# Fitting a minibinder to an ASCH domain

An isoleucine stands on a helix of the target, an ASCH domain-containing protein, offering a hydrophobic surface between acidic neighbours. Beside that helix run strands bearing a histidine and an arginine.

Target sequence: MRVLAVKPKYAHNIIDGKKTIEVRSRETRIRERIAIYATSPEQKIIGTVEIVASSRCNDDIEYEIYKNEHLAPSEYYKEGKTCFWHLRRHLKFETPISYKPPKGAVVWSNFELPEGE

Starting minibinder, 89 residues: MKKFSEKDIPPEDLREAQRLAEELSKKYGVKAKIYWDKKKNQLVMKVNGKNRNVASIPIFLRPHYSLENTMEKLKLLALRLIEKVLKKQ

The two are predicted to dock like this:
Amino acid sequence: MRVLAVKPKYAHNIIDGKKTIEVRSRETRIRERIAIYATSPEQKIIGTVEIVASSRCNDDIEYEIYKNEHLAPSEYYKEGKTCFWHLRRHLKFETPISYKPPKGAVVWSNFELPEGE
Amino acid sequence: MKKFSEKDIPPEDLREAQRLAEELSKKYGVKAKIYWDKKKNQLVMKVNGKNRNVASIPIFLRPHYSLENTMEKLKLLALRLIEKVLKKQ
Repeated sequence: MRVLAVKPKYAHNIIDGKKTIEVRSRETRIRERIAIYATSPEQKIIGTVEIVASSRCNDDIEYEIYKNEHLAPSEYYKEGKTCFWHLRRHLKFETPISYKPPKGAVVWSNFELPEGE
Repeated sequence: MKKFSEKDIPPEDLREAQRLAEELSKKYGVKAKIYWDKKKNQLVMKVNGKNRNVASIPIFLRPHYSLENTMEKLKLLALRLIEKVLKKQ
């Protein structure tokens, strides 16, 4: 399963179902369930979520209209670069899984979930 | 997944977007239009012909998005564009 690295505050917002848009600098073609890794200081996989769509954010007005979905600060908007990854069907783990990303992995890595999780 | 296109938009959503544009045109005394631009592969909102705003509207994917959610976002985007046009006048 692909693992997305996210800062703890935003990672928890995703897995709690509060944040349904992830803000990134490019679109993604990934359309699958991914694991969410809460970075330092937590350093744990806290759950999974499905990427269902990707779109370009056209201007600062569109960015603000989706504020309740992305829950990101206004200063994260970058004209011509900001994209939205639309997230659905969050699943919170009862017990977060300690995880050490491979050396050189920045945004994406891979993790094999235990069967029955 | 194949590239998103006009054919992936439910016809009901396009029809309701047209009705929304007509309703807002009457309410605010403007010429508002909402249509799909095949060249840009995007939904376009236009008010009084002079101001063109191209909105990224990825929210037509059923069942992930409802008609209500789609129309709410379209209305908010349209109202912001109308506000910009009327302030310029």

That isoleucine is target I65, and the binder's helix 3 initially lies against it and target I61, while helix 2 reaches the strands. All structures and binding effects here are computational predictions, with no experimental measurements behind them. Each step makes several substitutions in the reference, the best design so far, so none can be judged alone. Residues belong to the binder unless marked as the target's.

## The N-terminus and the contact helices

Is Q42R+N53H+L76Y beneficial, detrimental or neutral? It is predicted to be detrimental. In the reference, L76 rests on target I65, Q42 on strand 2 grazes target N58, and N53 on strand 3 has no steady partner. The variant cannot be placed reliably, so crowding by the larger tyrosine is only a possibility.

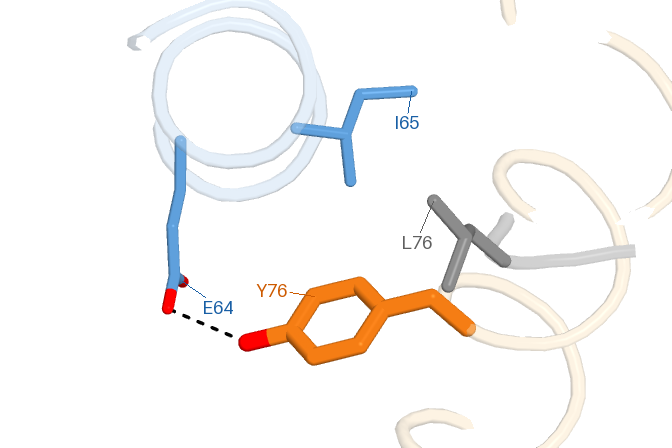
L76Y beside target E64 and I65, with the old side chain gray, the new one orange and target residues blue. In every panel, a dashed line is a polar contact in that particular model; the description keeps to bonds found in a majority of the models.

What happens to binding with M1F+Y65K+L76F+K84P? Modelled binding is severely impaired, and no dependable pose emerges. Previously, M1 touches target R31, Y65 hydrogen-bonds and packs with target H86 and R88, and L76 and K84 meet target I65 and I61, respectively. Lysine lacks tyrosine's flat ring, and proline may disrupt helix 3.

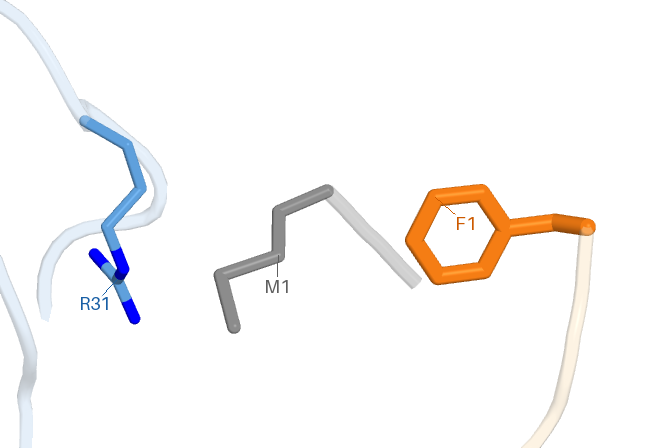
M1F near target R31, with the variant laid onto the earlier pose.

Would A55N+Y65H+K73L bind more weakly than the reference, or more strongly? More weakly, the prediction says, with an uncertain pose. A55 only brushes target N58 and E62, but Y65 holds target H86 and R88. K73 hydrogen-bonds to the target I65 backbone, lies against target Y66 and forms a salt bridge with target E69. Leucine's side chain can supply neither polar link.

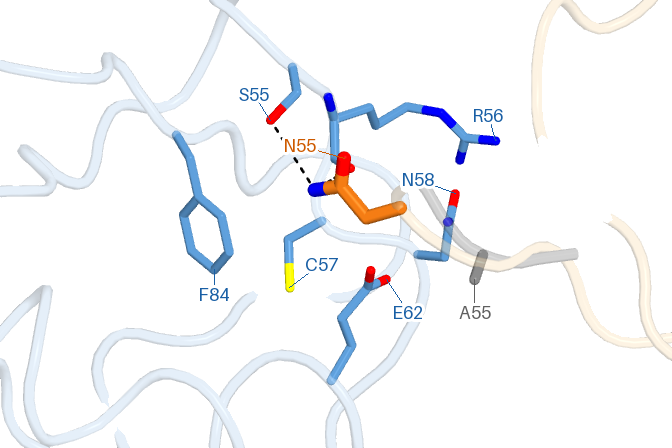
A55N among target S55, R56, N58 and E62.

Is P10S+H64V+L77Y an upgrade? Yes, a large predicted upgrade, and it becomes the reference. L77 packs against target E62 and I65; Y77 keeps both, extends to target D59 and I61, and hydrogen-bonds to D59. A ring tipped with a hydroxyl seems suited to this hydrophobic patch with an acidic edge. V64 retains H64's contact with target V52 and backbone hydrogen bond to target R88, though it no longer packs on R88, and neither does Y65. The pose shifts, bringing P58 to target Y66 and L61 to target H86. Loop position 10 stays out of contact.

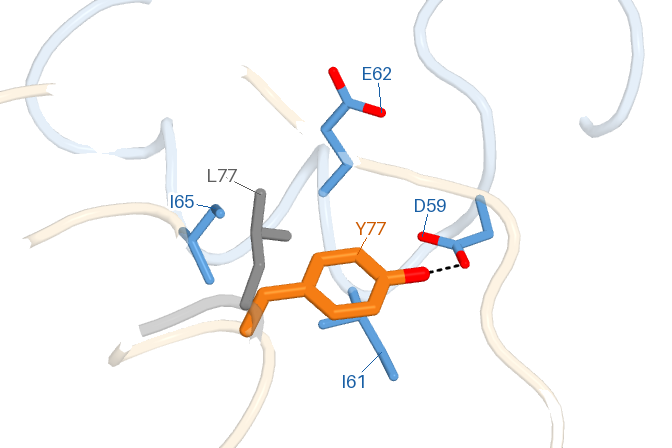
L77Y with target D59, I61, E62 and I65.

Would M1N+S56N+K73M+K84M help or hurt the interaction? It is expected to hurt badly, leaving no trustworthy pose. In the reference, M1 lies along target E27 to R29, S56 hydrogen-bonds to target E62, and K84 touches target I61. The methionines remove positive charges facing an acidic helix, including K73's partnership with target E69, which may explain the loss.

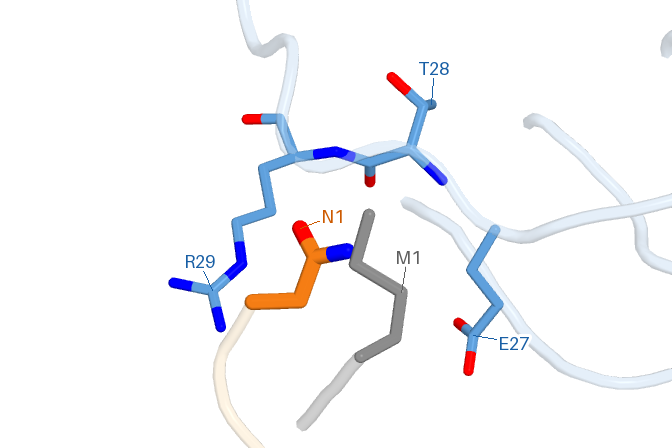
M1N near target E27, T28 and R29, with the variant laid onto the earlier pose.

## Helix 2 and the target's acidic edge

Which label suits S56N+F60L+K84R: beneficial, detrimental or neutral? Beneficial, by prediction, so it becomes the reference. R84 keeps lysine's contact with target I61 and adds a salt bridge to target D60, plausibly through its longer reach. N56 only skims the site, giving up serine's hydrogen bond to target E62, and position 60 has no steady contact either way. S56N also appears in the preceding step, so it does not by itself decide the outcome.

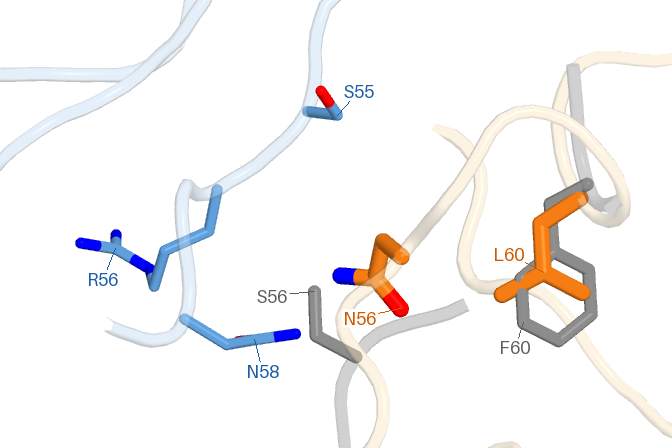
S56N and F60L near target S55, R56 and N58, with the old binder laid onto the new pose.

How does binding fare with M1Y+L61Q+Y77F? Predicted binding is greatly impaired. F77 covers the same target residues as tyrosine but has no hydroxyl for target D59. Q61 loses leucine's contact with target H86, the pose shifts, and residue 1 moves from target E27 and R29 to target R31 and V52. The missing hydrogen bond is a reasonable suspect.

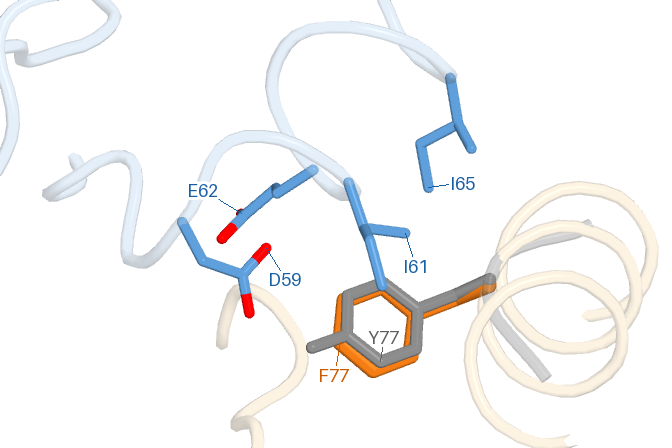
Y77F with target D59, I61, E62 and I65.

Would L61Y+Y77F+R80A bind more strongly or more weakly? Much more weakly, the modelling suggests. F77 again lacks the bond to target D59, and A80 keeps target I61 but loses arginine's packing and salt bridge with target E64. Y61 leaves target H86 for target A53 and the backbone of target S54, while R52 reaches target D60 and I61. These gains apparently cannot offset the losses along helix 3.

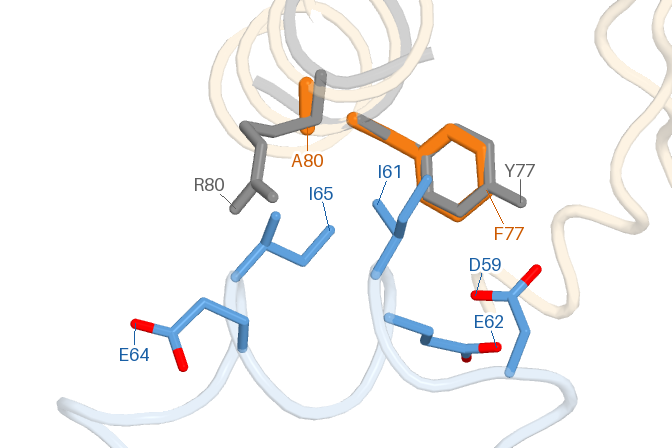
Y77F and R80A with target D59, I61, E62, E64 and I65.

Does A55T+N56E+P58F count as an upgrade? No, it is a steep computed downgrade. T55 and E56 lose their predecessors' light contacts, and F58 merely grazes target N58 where proline meets target Y66. Glutamate near target E62 may be repelled. In the shifted pose, V64 gains target A53 and H86, but L61 loses target H86 and Y77 stops packing against target D59.

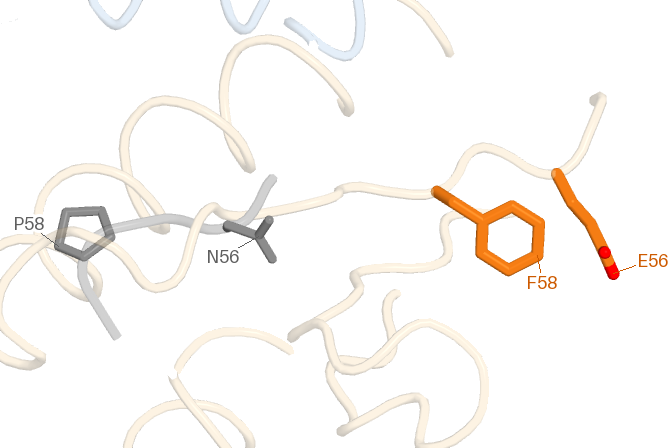
N56E and P58F, with the old binder laid onto the new pose and no target residue close enough to draw.

Does P58Y+L81M+R84N help or hurt? It is predicted to hurt greatly, and the pose is unresolved. In the reference, P58 meets target Y66, while L81 and R84 lie against target I61. Short, neutral asparagine cannot reproduce arginine's salt bridge to target D60, one possible cause.

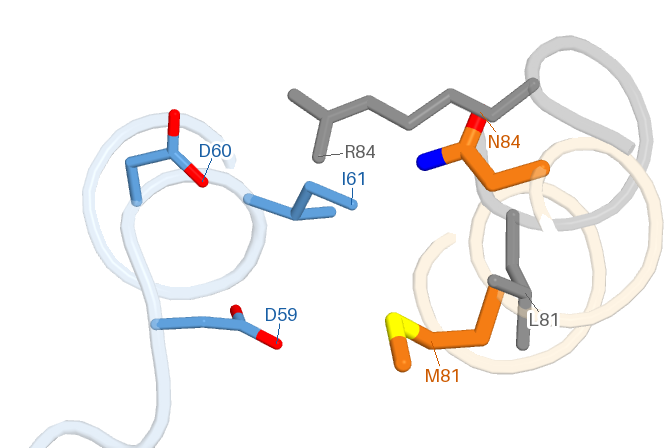
R84N and L81M near target D59, D60 and I61.

Is A55K+L61H+R84I best called beneficial, detrimental or neutral? Strongly detrimental, as computed. The binder adopts a different pose, where H61 trades target H86 for target S55 and Y66 and a hydrogen bond to target E62. K55 has no steady partner. I84 packs against target I61 and E64 but forfeits the salt bridge to target D60, suggesting that hydrophobic contact is a poor replacement for charge here.

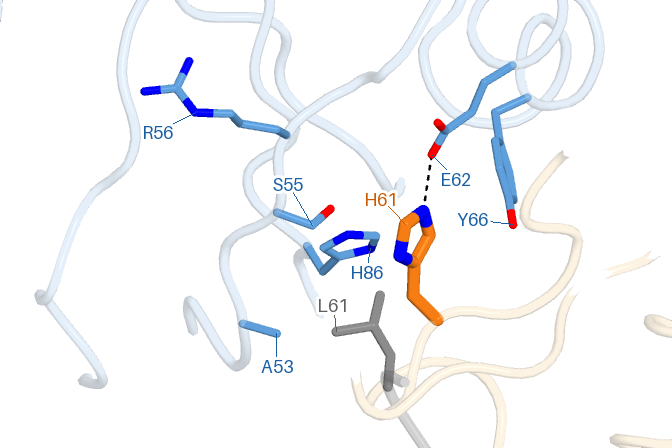
L61H among target A53, S55, R56, E62, Y66 and H86.

## Strand 3 and the face over target I61

What is the binding outcome of I9L+K46D+L61G? Predicted binding improves, and this becomes the reference. None of the new residues has a steady target contact: positions 9 and 46, in a loop and strand 2, have none to begin with, and G61 gives up target H86. Elsewhere, R52 pairs with target D60, the N53 backbone hydrogen-bonds to target N58, and L60 meets target S55, while P58 leaves target Y66. Removing a side chain may let the neighbours settle, which would fit the losses with bulkier Q, Y and H at 61.

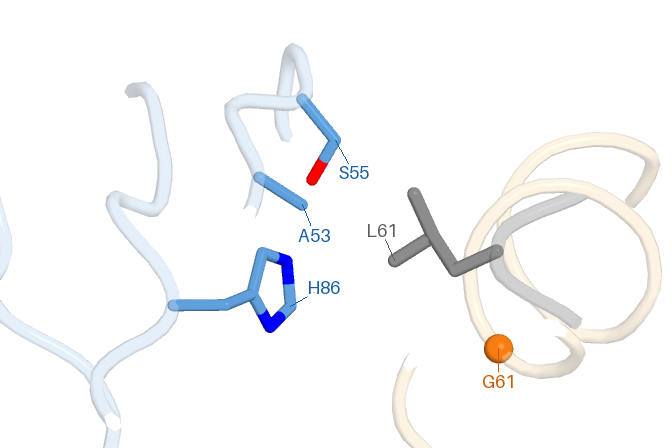
L61G near target A53, S55 and H86.

Would S10P+L81F+K87A bind more weakly or more strongly? Far more weakly, according to the prediction. Positions 10 and 87 have no steady contact before or after. F81 only brushes target I61, which leucine packs against, and L60 and R80 lose packing on target S55 and E64, respectively. The rigid ring may fit poorly here.

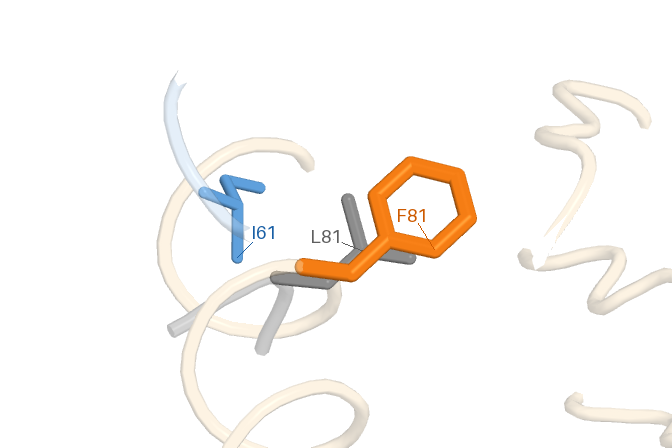
L81F beside target I61.

Is L60S+K73N+Y77I an upgrade? No, it is a major predicted downgrade without a reliable pose. It replaces L60, which touches target S55, along with K73 and Y77, which make polar links to target E69 and D59. Asparagine has no charge and isoleucine no hydroxyl, so helix 3 probably loses both anchors.

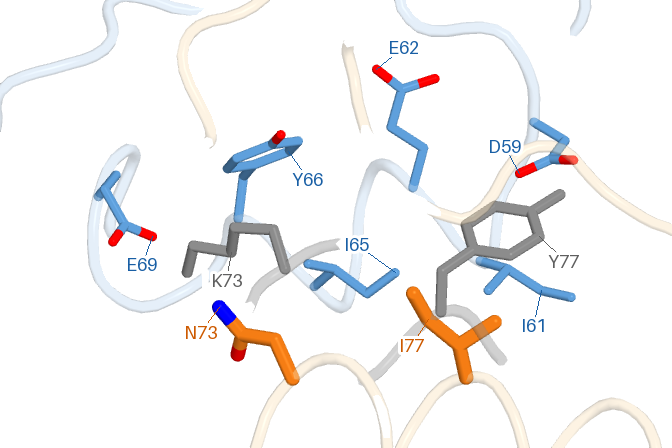
Y77I and K73N with target D59, I61, E62, I65, Y66 and E69.

Would K50V+P63E+L76E+R80L help or hurt? It is expected to help, and it becomes the reference. L80 keeps arginine's packing on target I61 and E64 without the salt bridge, so a substantial nonpolar surface seems sufficient, unlike the earlier alanine. E76 still touches target I65, E63 skims target A53, and V50, like lysine, has no steady partner. N56 now bonds to and packs against target E62, and I57 reaches target I65, although L60 leaves target S55.

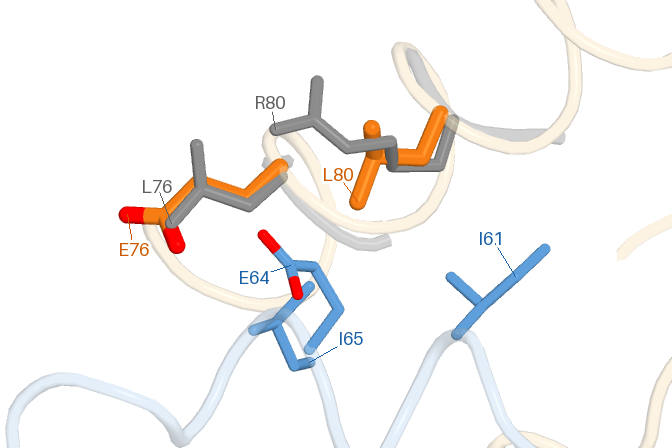
R80L and L76E with target I61, E64 and I65.

## From the target's strands to its helix

Is N56Q+E63R+E76R beneficial, detrimental or neutral? The computed effect is detrimental. Q56 preserves hydrogen bonds to target E62 and the target R56 backbone but stops packing on E62. The arginines touch target A53 and I65 much as the glutamates do. V64 loses target H86, while Y65 gains a hydrogen bond to it. These modest changes do not clearly explain the result.

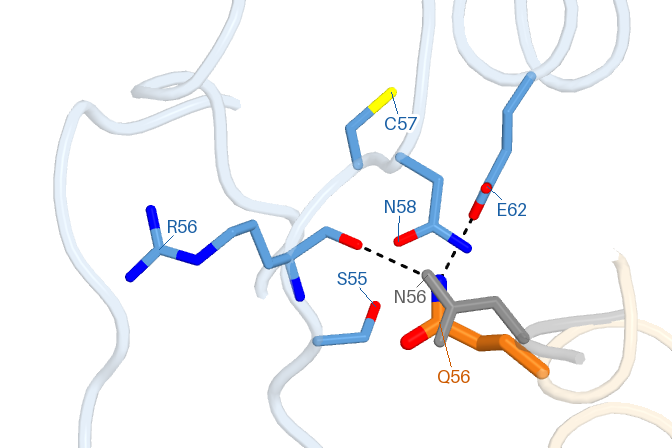
N56Q among target S55, R56, N58 and E62.

How does binding respond to I57M+L60M+R84K? Predicted binding is essentially unchanged, and the reference stays. M57 keeps target I65 and adds target Y66; M60 keeps target H86 and adds target S55; Y65 hydrogen-bonds to target H86. K84 holds the salt bridge to target D60 but loses target I61. Conserving each position's chemistry plausibly conserves the outcome.

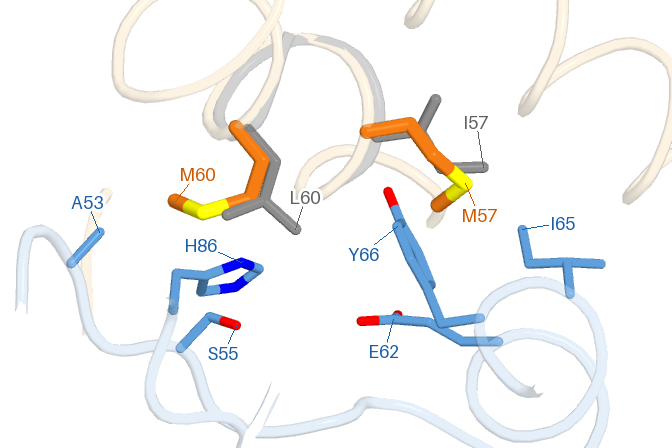
L60M and I57M with target A53, S55, E62, I65, Y66 and H86.

Would L60P+V64A+R84N bind more strongly or more weakly? Much more weakly, the calculation indicates. P60 and A64 both lose contact with target H86, although the backbone hydrogen bond from 64 to target R88 survives. N84 loses the salt bridge to target D60 and scarcely reaches target I61. The interface appears to loosen at both ends.

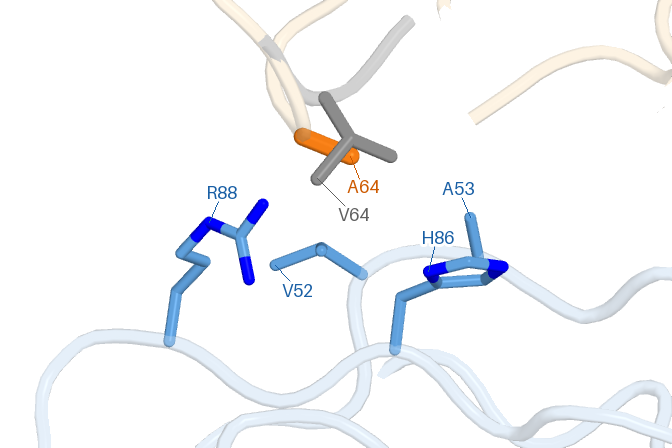
V64A near target V52, A53, H86 and R88.

Is N53K+L81D+R84L an upgrade? No, it is a large modelled downgrade, with no dependable pose. N53 binds target N58 through its backbone, which lysine could in principle preserve. Likelier problems are aspartate replacing L81 against hydrophobic target I61, and leucine removing R84's charge beside target D60.

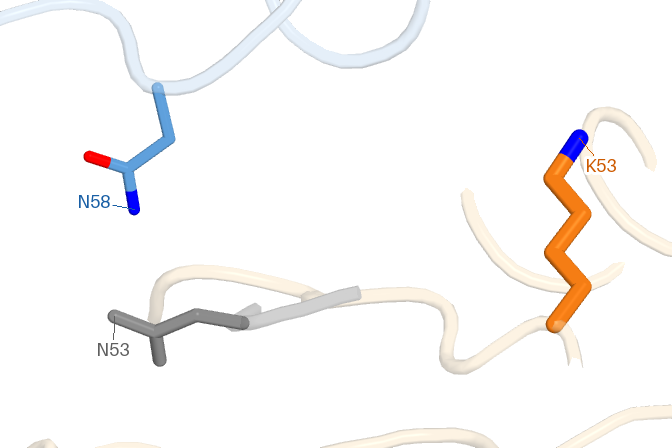
N53K near target N58, with the variant laid onto the earlier pose.

## What this target favors

The best design carries forward P10S+H64V+L77Y, S56N+F60L+K84R, I9L+K46D+L61G and K50V+P63E+L76E+R80L. It is predicted to bind far better than the start, with a confidently modelled interface.

Final sequence: MKKFSEKDLSPEDLREAQRLAEELSKKYGVKAKIYWDKKKNQLVMDVNGVNRNVANIPILGREVYSLENTMEKLKEYALLLIERVLKKQ

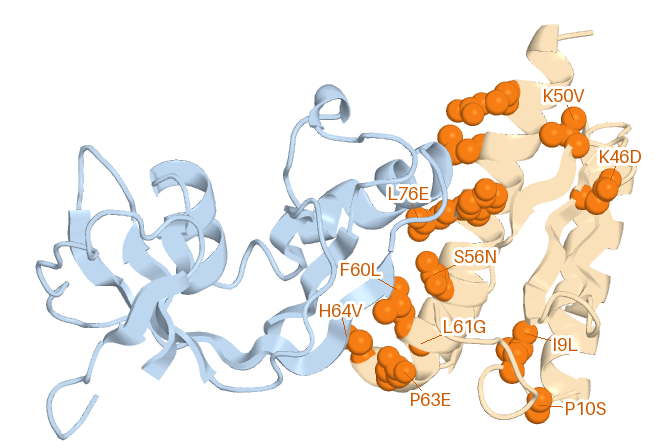
The final complex, with the target pale blue, the binder pale orange and side chains that differ from the start as orange spheres.

The predictions favor covering target I61 and I65 with nonpolar surface and pairing the acidic residues around them. On helix 3, that means leucines at 80 and 81, tyrosine at 77 for target D59, lysine at 73 for target E69, and arginine or lysine at 84 for target D60.

Helix 2 contributes N56 at target E62 and R56, a hydrophobic residue at 57 against target I65, and L60 and V64 against target H86, with glycine at 61. The V64 backbone bonds to target R88. On strand 3, R52 now pairs with target D59 and the N53 backbone holds target N58.

Although the substitutions are tested only in groups, the predictions argue against removing the charge at 73 or 84, losing the hydroxyl at 77, replacing L81, putting an aromatic ring at 58, 61 or 76, or trimming 60, 64 or 80 to very small side chains.